# Reading a nanobody interface on a RidA family protein

The surface covered by this nanobody combined a proline-containing loop near the target's N-terminus with a neighbouring helical patch and the edges of a few strands. The target was a RidA family protein from Streptomyces narbonensis. All structures here were predicted, and every outcome was computed from them rather than measured.

Target sequence: MTAKISRINPDQLHPTPGYHHITVVEAGRTAYLAGQCPLDRSGALVGQGSLDAQIGQVVANALAALAAVNARPQHVVRSVIYVRSDDRGDLGLVWNRLTTSALGPAFTSASTLLGVAQLGFAGQLVEVDLTVALPD

Starting nanobody: QVQLAESGGGLVQPGGSLRLSCSASGGFSGVNVVGWYRQAPGKQRELVASIYNPANPYTNYADSVKGRFTISRDNVEKRVYLEMNNLKPEDTAVYYCNAYKGFDAYWGQGTQVTVSS

Co-folded model of the target and the binder:
């Protein structure tokens, strides 16, 4: 059985920059991806000091994780985006880059974007956490 | 700062057609989603249709316009269009182009569409 995904923006809620206020998933298998970090296959940080380069690696890693479960970005039903920054401009840049990337359809579902003081890996500036409604 | 401009509104008879156009200063680079909204007198602004950046094939339509309206993007002319067919009196409203770059929303000034019987 293939899970049906509905994306809803009720008229009484504000317009959004591409995500939906509500994502409804009918019964089916759900995958919870670990937060994807800007590390390469060996565990080395890619793009030290470069938010743009780190976003690129996170996108590549998220796409690889989705492929491992035979899913595509449109099957993402929830995302949380963490940016190590207190600058709203950095948050907007991350959103812009993620939504225009190959991972972009993932951010049409319910999404949260946060600036945070720290992330887990040394030098890490960005992390993306995805929940996926698996296709059959 | 993105400046949006709508064109193509006007007066049309029921069953008629119009094509609205939205342009952005500097084009739509960095814009995730472009939407058409409308607001009739005494009513709240409502989403009519939206189209995402080229990497995302998702489009959205209000139920009331589905099958009659088509949103599209022309990357060469850097415009987003709303083709409105089989227009009805209840489609009468000011139509606004909306775009997001990051979390910043930009709105055009609106173009009047009047469907008179």
């Amino acid at each position: 059985m293939t899970a049906k995904i509905s994306r809803i923006n009720p008229d009484q809620l504000h317009p959004t920059p591409g995500y939906h206020h509500i994502t409804v998933v009918e019964a089916g298998r759900t995958a919870y991806l670990a937060g994807q970090c800007p590390l390469d296959r060996s565990g080395a940080l890619v793009g030290q000091g470069s938010l743009d380069a780190q976003i690129g690696q996170v996108v590549a890693n998220a796409l690889a994780a989705l492929a491992a479960v035979n899913a595509r970005p449109q099957h993402v039903v929830r995302s949380v985006i963490y940016v190590r920054s207190d600058d709203r401009g950095d948050l907007g840049l991350v959103w812009n880059r993620l939504t225009t990337s190959a991972l972009g359809p993932a951010f049409t579902s319910a999404s949260t974007l946060l600036g945070v003081a720290q992330l887990g890996f040394a030098g890490q500036l960005v992390e993306v956490d995805l929940t996926v409604a698996l296709p059959d | 700062q993105v400046q949006l401009a709508e064109s193509g509104g006007g007066l049309v008879q029921p069953g008629g057609s119009l094509r609205l156009s939205c342009s952005a200063s500097g084009g739509f680079s960095g814009v995730n989603v472009v939407g058409w909204y409308r607001q009739a007198p005494g009513k709240q602004r409502e989403l009519v249709a939206s189209i995402y950046n080229p990497a995302n094939p998702y489009t959205n339509y209000a139920d009331s316009v589905k099958g009659r309206f088509t949103i599209s993007r022309d990357n060469v002319e850097k415009r987003v269009y709303l083709e409105m067919n089989n227009l009805k009196p209840e489609d009468t409203a000011v139509y606004y182009c909306n775009a997001y770059k990051g979390f910043d929303a930009y709105w055009g000034q609106g173009t009047q569409v009047t469907v008179s019987s």

Residues are numbered sequentially along each chain, not by an antibody scheme. The target's loop ran from P15 to H20, and its helical patch included R88, W95, T99, T100, P105 and T108. The binder's CDR1 and CDR2 spanned both regions, while CDR3 reached from the loop to the target's W95 and R88. Each step edited the incumbent, the best design up to that point, and was compared with it.

## 1. N32→G

The edit N32→G, in CDR1, decreased predicted affinity. The binder's N32 had hydrogen-bonded to the backbone of target P17 and rested against T99, linking the loop to the helical patch. Glycine only grazed T99, and the backbone hydrogen bond from binder G30 to target N96 also disappeared. The asparagine probably helped hold CDR1 in place, and it was kept.

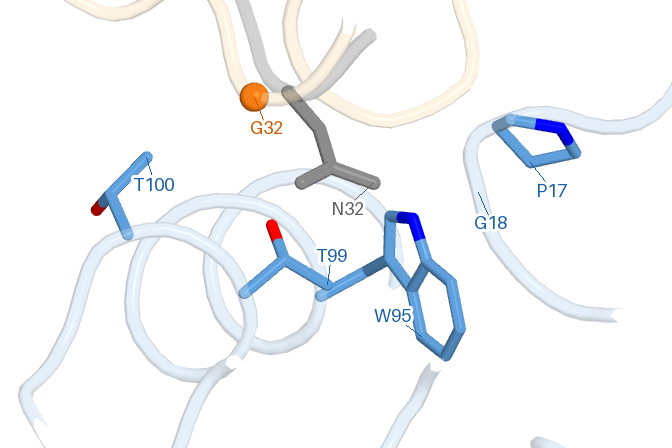
N32→G near target P17, G18 and T99, with the old side chain in gray, the new one in orange and target residues in blue. The close-ups each come from a single predicted structure, whose polar contacts are dashed; the discussion ignores those that don't recur across predictions.

## 2. Y58→G

With Y58→G in CDR2, the design was far less likely to bind, by the model. The tyrosine had lain against the target's R7 and H20, both of which can stack with an aromatic ring. The variant had no reliable pose, so its contacts could not be read. Losing the ring, or loosening the backbone with glycine, may have been responsible.

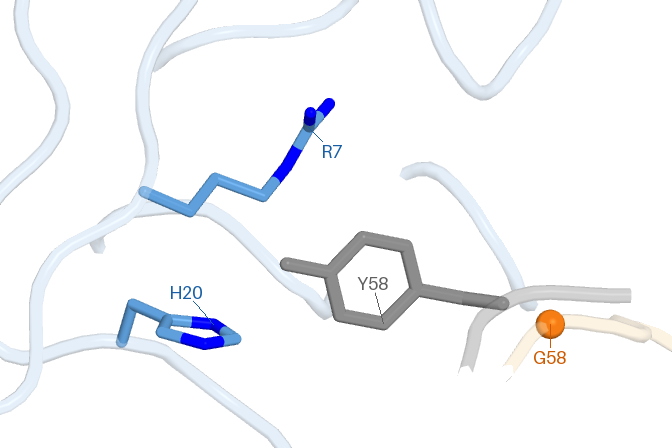
Y58→G beside target R7 and H20, with the variant laid onto the earlier design's pose.

## 3. Y52→P

Y52→P, also in CDR2, came out far behind in the prediction. The binder's tyrosine had made a hydrogen bond to the backbone of target G18 and packed against G18 and T108. Because glycine has no side chain, a flat ring can approach it closely. Proline offers neither that ring nor a hydrogen-bond donor, which may explain why the model could not place the variant with confidence.

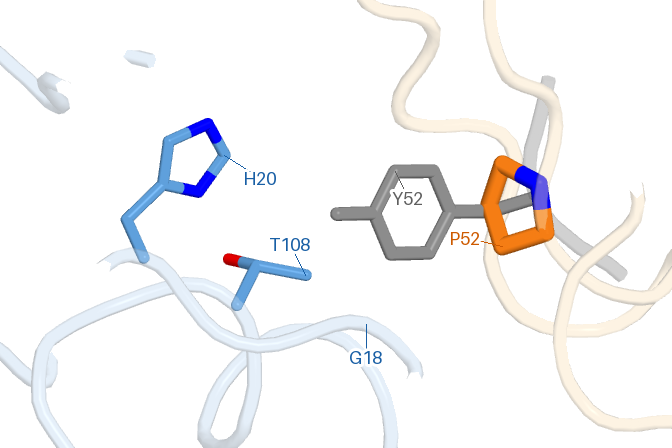
Position 52 in Y52→P, shown with target G18, H20 and T108.

## 4. F103→V

Predicted affinity increased with the CDR3 edit F103→V. Phenylalanine had touched the target's P17, Y19, W95 and L113, whereas the smaller valine sat against G92 and W95. Elsewhere, binder N56 gained a hydrogen bond to target T108. Hydrophobic contact with W95 survived, but the contacts did not clearly explain why less packing was favored. This variant became the incumbent.

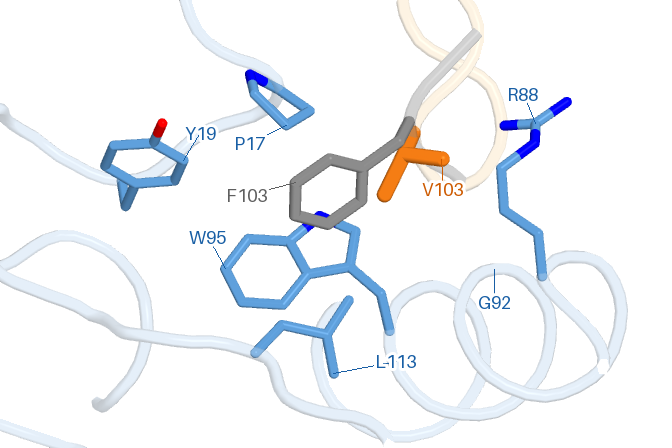
F103→V among target P17, Y19, G92, W95 and L113.

## 5. N56→V

N56→V, in CDR2, ranked about the same as the incumbent. Asparagine had packed against target P105 and hydrogen-bonded to T108; valine gave up the bond and lay against G104 and P105. Target H20 lost its packing with binder Y58 and its hydrogen bond with binder N60, and binder V103 lost touch with target G92. Apparently a small nonpolar side chain could serve here too, but without a gain, N56 stayed.

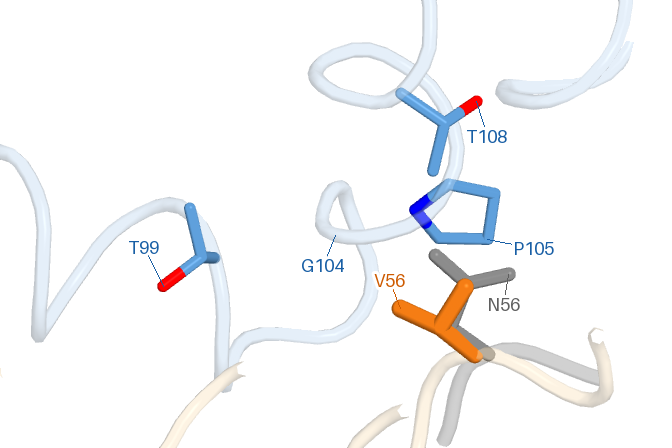
N56→V next to target G104, P105 and T108.

## 6. V33→K

The CDR1 edit V33→K left the design behind in the prediction. Valine had fitted against the target's P17 and G18, and lysine traded that packing for a hydrogen bond to the backbone of T16. Binder V103 picked up target P17 but lost G92, and the bond from binder N56 to target T108 went as well. A compact hydrophobic group seemed to suit this loop better than a long, charged one.

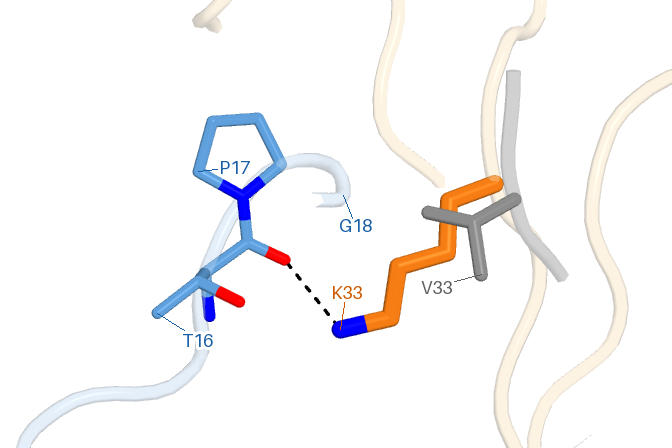
V33→K against target T16, P17 and G18.

## 7. A55→E

After A55→E in CDR2, predicted affinity decreased sharply. Alanine and glutamate alike only brushed the target's T100, S101 and P105. Binder N32 gained a hydrogen bond to target T99, while the binder's N56 lost its bond to T108 and its V103 lost contact with G92. These shifts hardly accounted for so large a drop. One possible cost was bringing a charge to the interface without a partner.

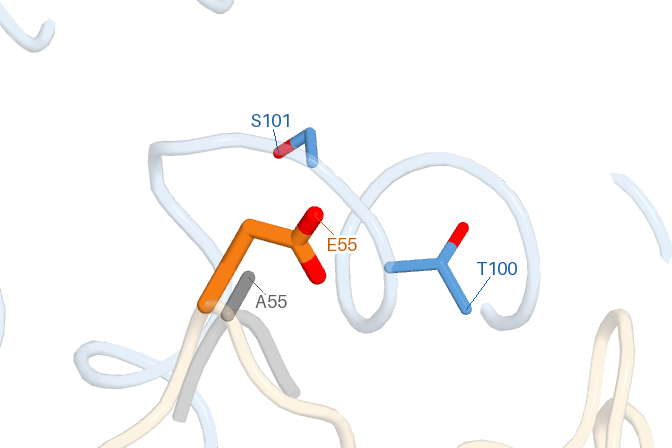
A55→E alongside target T100 and S101.

## 8. N56→D

N56→D ranked far worse. The binder's contacts with target P105 and T108 gave way to a prediction with no dependable pose. Aspartate is nearly the same shape as asparagine, but it is negatively charged and its side chain cannot donate a hydrogen bond. Since valine had been tolerated without any such bond, charge was the likelier cause.

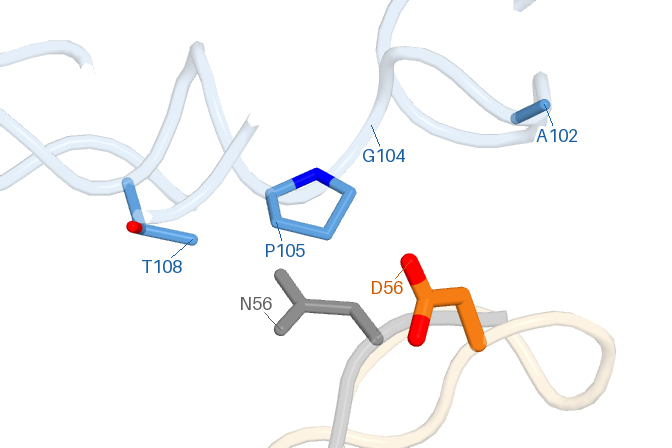
N56→D near target G104, P105 and T108.

## 9. G102→Y

By the model, the CDR3 edit G102→Y made binding much less likely. The binder's glycine had lightly touched target P17, G92, W95 and N96, and no trustworthy pose emerged with tyrosine. Light contact need not mean spare room. The ring may have crowded the helix, or CDR3 may have needed a backbone shape that glycine adopts most easily.

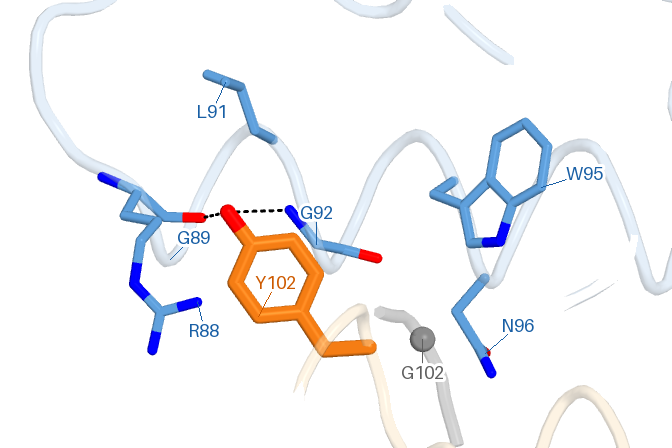
G102→Y facing target G92, W95 and N96.

## 10. Y52→R

Y52→R put the design far behind in the prediction. With tyrosine, the binder had a hydrogen bond to the backbone of target G18 and packing against G18 and T108; with arginine, its placement was uncertain. Arginine is long and can donate hydrogen bonds, but like proline it lacks an aromatic ring, which may have been what this site required.

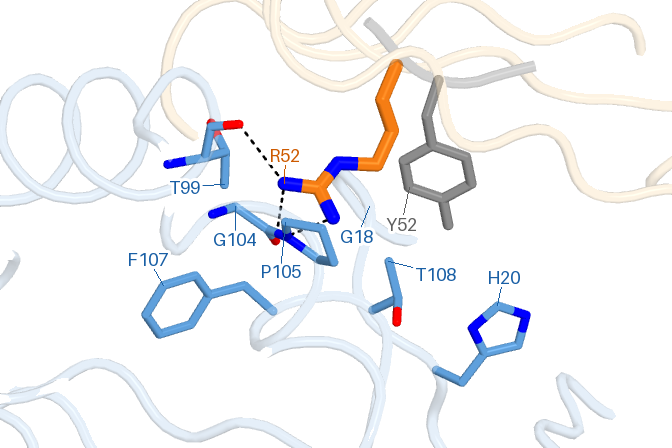
Y52→R with target G18, H20 and T108 among the surrounding residues.

## 11. Y100→V

Predicted affinity decreased steeply with Y100→V in CDR3. In the incumbent, the tyrosine lay along target P15, T16 and P17 and hydrogen-bonded to the backbone of P15. The valine variant could not be positioned reliably. Because the edit removed ring and hydroxyl together, this step alone could not show which mattered.

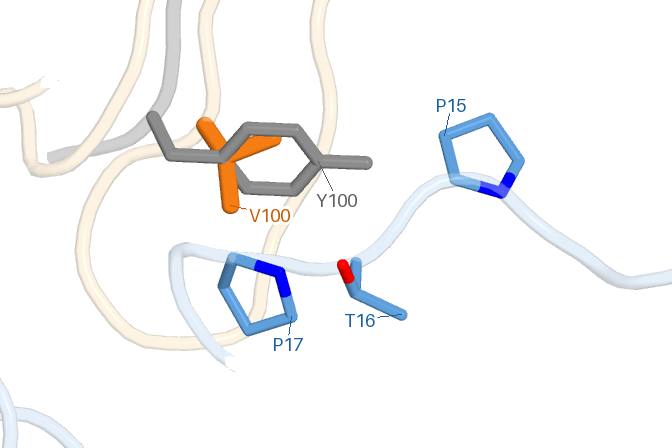
Y100→V beside target P15, T16 and P17.

## 12. Y100→F

Y100→F came out ahead in the prediction. Phenylalanine kept the packing along target P15, T16 and P17 while giving up the hydrogen bond to P15, and binder N56 also lost its bond to target T108. Aromatic rings stack well on prolines, and the hydroxyl's bond may not have repaid the cost of taking it out of water. The new incumbent carried Y100→F + F103→V.

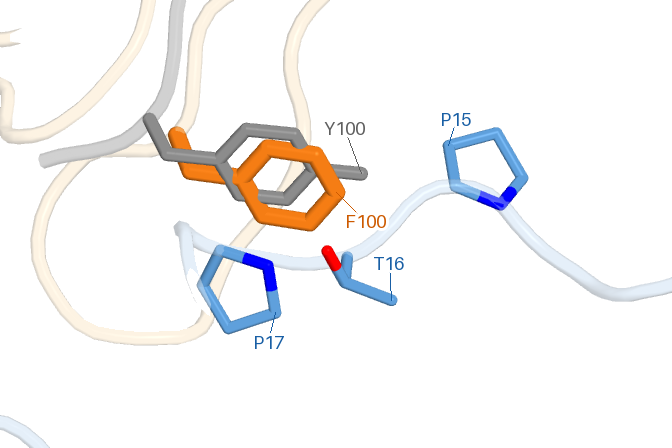
Y100→F along the target loop at P15, T16 and P17.

## 13. F100→I

The variant with F100→I ranked far worse than this incumbent. Phenylalanine had covered the target's P15, T16 and P17, but isoleucine yielded no convincing pose. Taken with the valine result, this suggested that hydrophobicity alone was insufficient. A side chain that branches near the backbone presents no broad, flat face to the prolines.

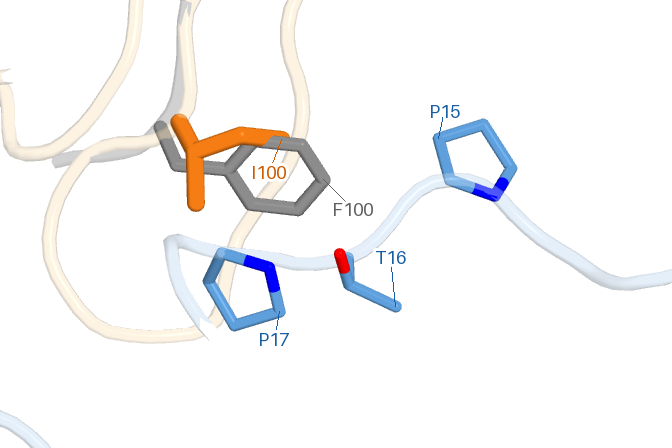
F100→I shown with target P15, T16 and P17.

## 14. N56→R

N56→R made the design far less likely to bind, by the model. By now the binder's asparagine simply rested on target P105, and with arginine the pose became uncertain. Both a negative and a positive residue had fared badly here, while valine had been tolerated. The position seemed to prefer a small, uncharged side chain.

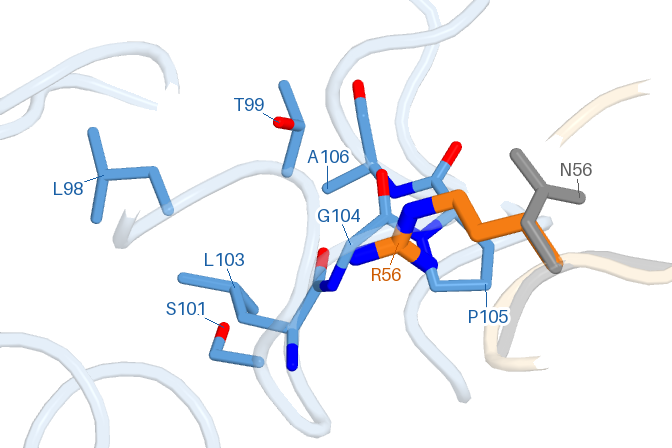
N56→R near target T99, G104 and P105, with the variant laid onto the earlier design's pose.

## 15. N53→D

A large decrease in predicted affinity followed N53→D in CDR2. Aspartate still packed against target T100 but lacked the asparagine's hydrogen bond to the backbone of T99, and binder N32 lost its packing on T99 too. An amide can donate a hydrogen bond to a backbone carbonyl, whereas a carboxylate is repelled by one. That difference plausibly explained the large effect of so small an edit.

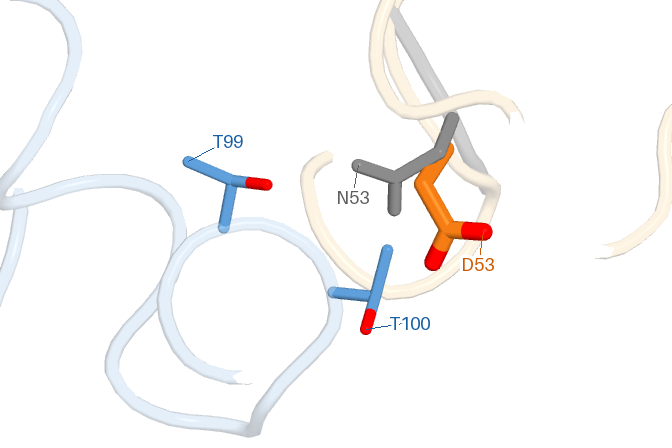
N53→D next to target T99 and T100.

## 16. Y52→R

Y52→R, now made on the incumbent carrying F100, again ranked far worse. This time the contacts were readable: arginine stayed against target T108 and hydrogen-bonded to the backbones of T99 and G104, but left G18. Binder A55 gained packing on target T100, and binder N56 bonded to the backbones of target T99 and S101. Meanwhile, the binder's N32 and V33 lost their packing on target T99 and G18, respectively. The added hydrogen bonds apparently could not make up for the lost fit around G18.

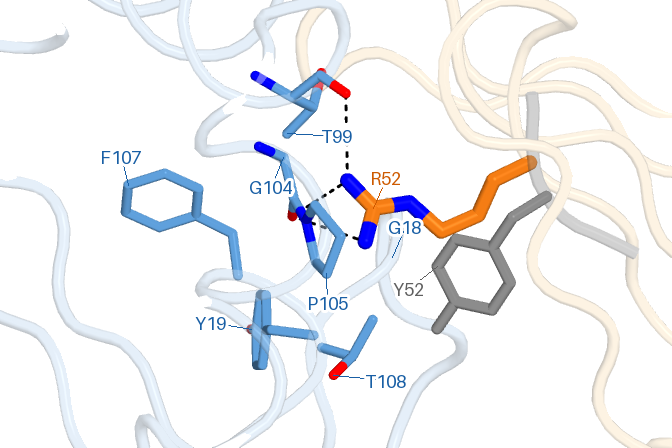
Y52→R amid target G18, T99, G104 and T108.

## 17. F100→N

With F100→N, the design fell far behind in the prediction. The ring that had covered target P15, T16 and P17 became a small polar amide, and the model found no secure placement. Valine, isoleucine and asparagine had all fared poorly at this position, pointing to the aromatic ring as the feature that mattered.

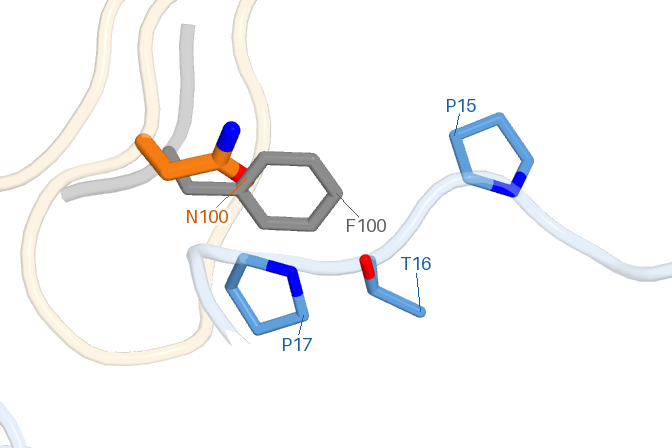
F100→N at target P15, T16 and P17.

## 18. V103→Y

V103→Y increased predicted affinity and was kept. In the incumbent, the binder's valine packed only against target W95; tyrosine reached P17, Y19, W95 and L113, probably filling this hydrophobic patch more fully. Yet the original phenylalanine had touched the same residues and ranked below valine. The hydroxyl or the intervening edit at position 100 might have made the difference, but the contacts did not settle this.

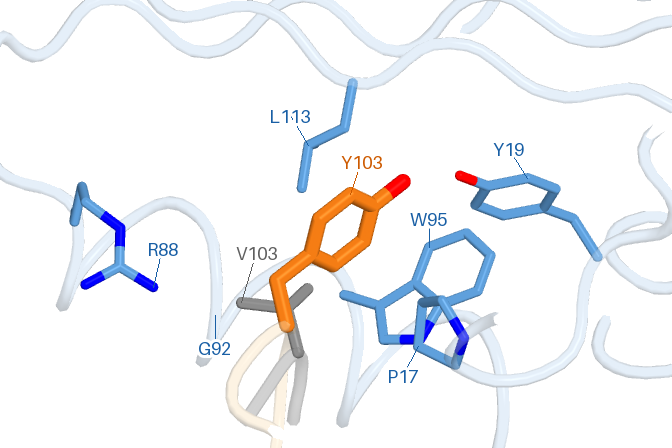
V103→Y among target P17, Y19, W95 and L113.

## What the predictions favor on this target

The best design overall came from step 18 and differed from the start by Y100→F + F103→Y. It ranked far better than the starting nanobody, and its interface was predicted with confidence.

Final nanobody: QVQLAESGGGLVQPGGSLRLSCSASGGFSGVNVVGWYRQAPGKQRELVASIYNPANPYTNYADSVKGRFTISRDNVEKRVYLEMNNLKPEDTAVYYCNAFKGYDAYWGQGTQVTVSS

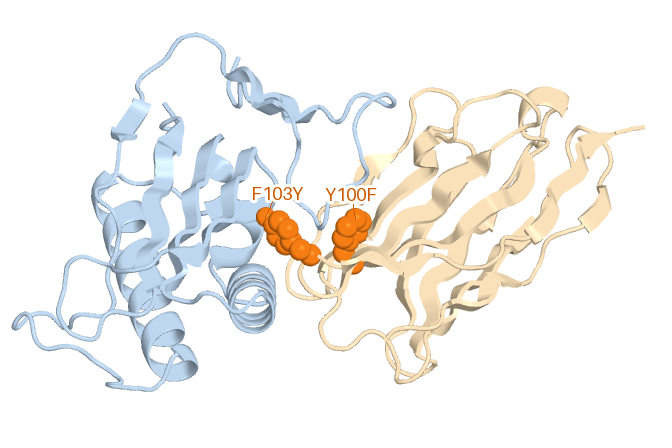
The final complex, with the target in pale blue, the binder in pale orange and the side chains that differ from the start as orange spheres.

The predictions favor aromatic rings around the target's P15 to H20 loop. On the binder, that means phenylalanine at 100 along the prolines, tyrosine at 52 against G18, tyrosine at 58 beside H20, and tyrosine at 103 in the patch around W95. Compact V33 suits target P17 and G18, while the amides of binder N32 and N53 supply hydrogen bonds to the backbones of target P17 and T99.

Other contacts in the final model were never tested by an edit. The binder's framework residues Y37 and W107 packed against target P15, and its D104 formed a salt bridge with target R88. Binder E46 lay near target D11, a possibly unfavorable pairing of like charges.

The predictions also favor keeping glycine at binder position 102, alanine at 55 and a small neutral residue at 56. They argue against non-aromatic replacements at 52, 58 and 100, and against the charged residues tried at 33, 52, 53, 55 and 56, even when these bring new hydrogen bonds.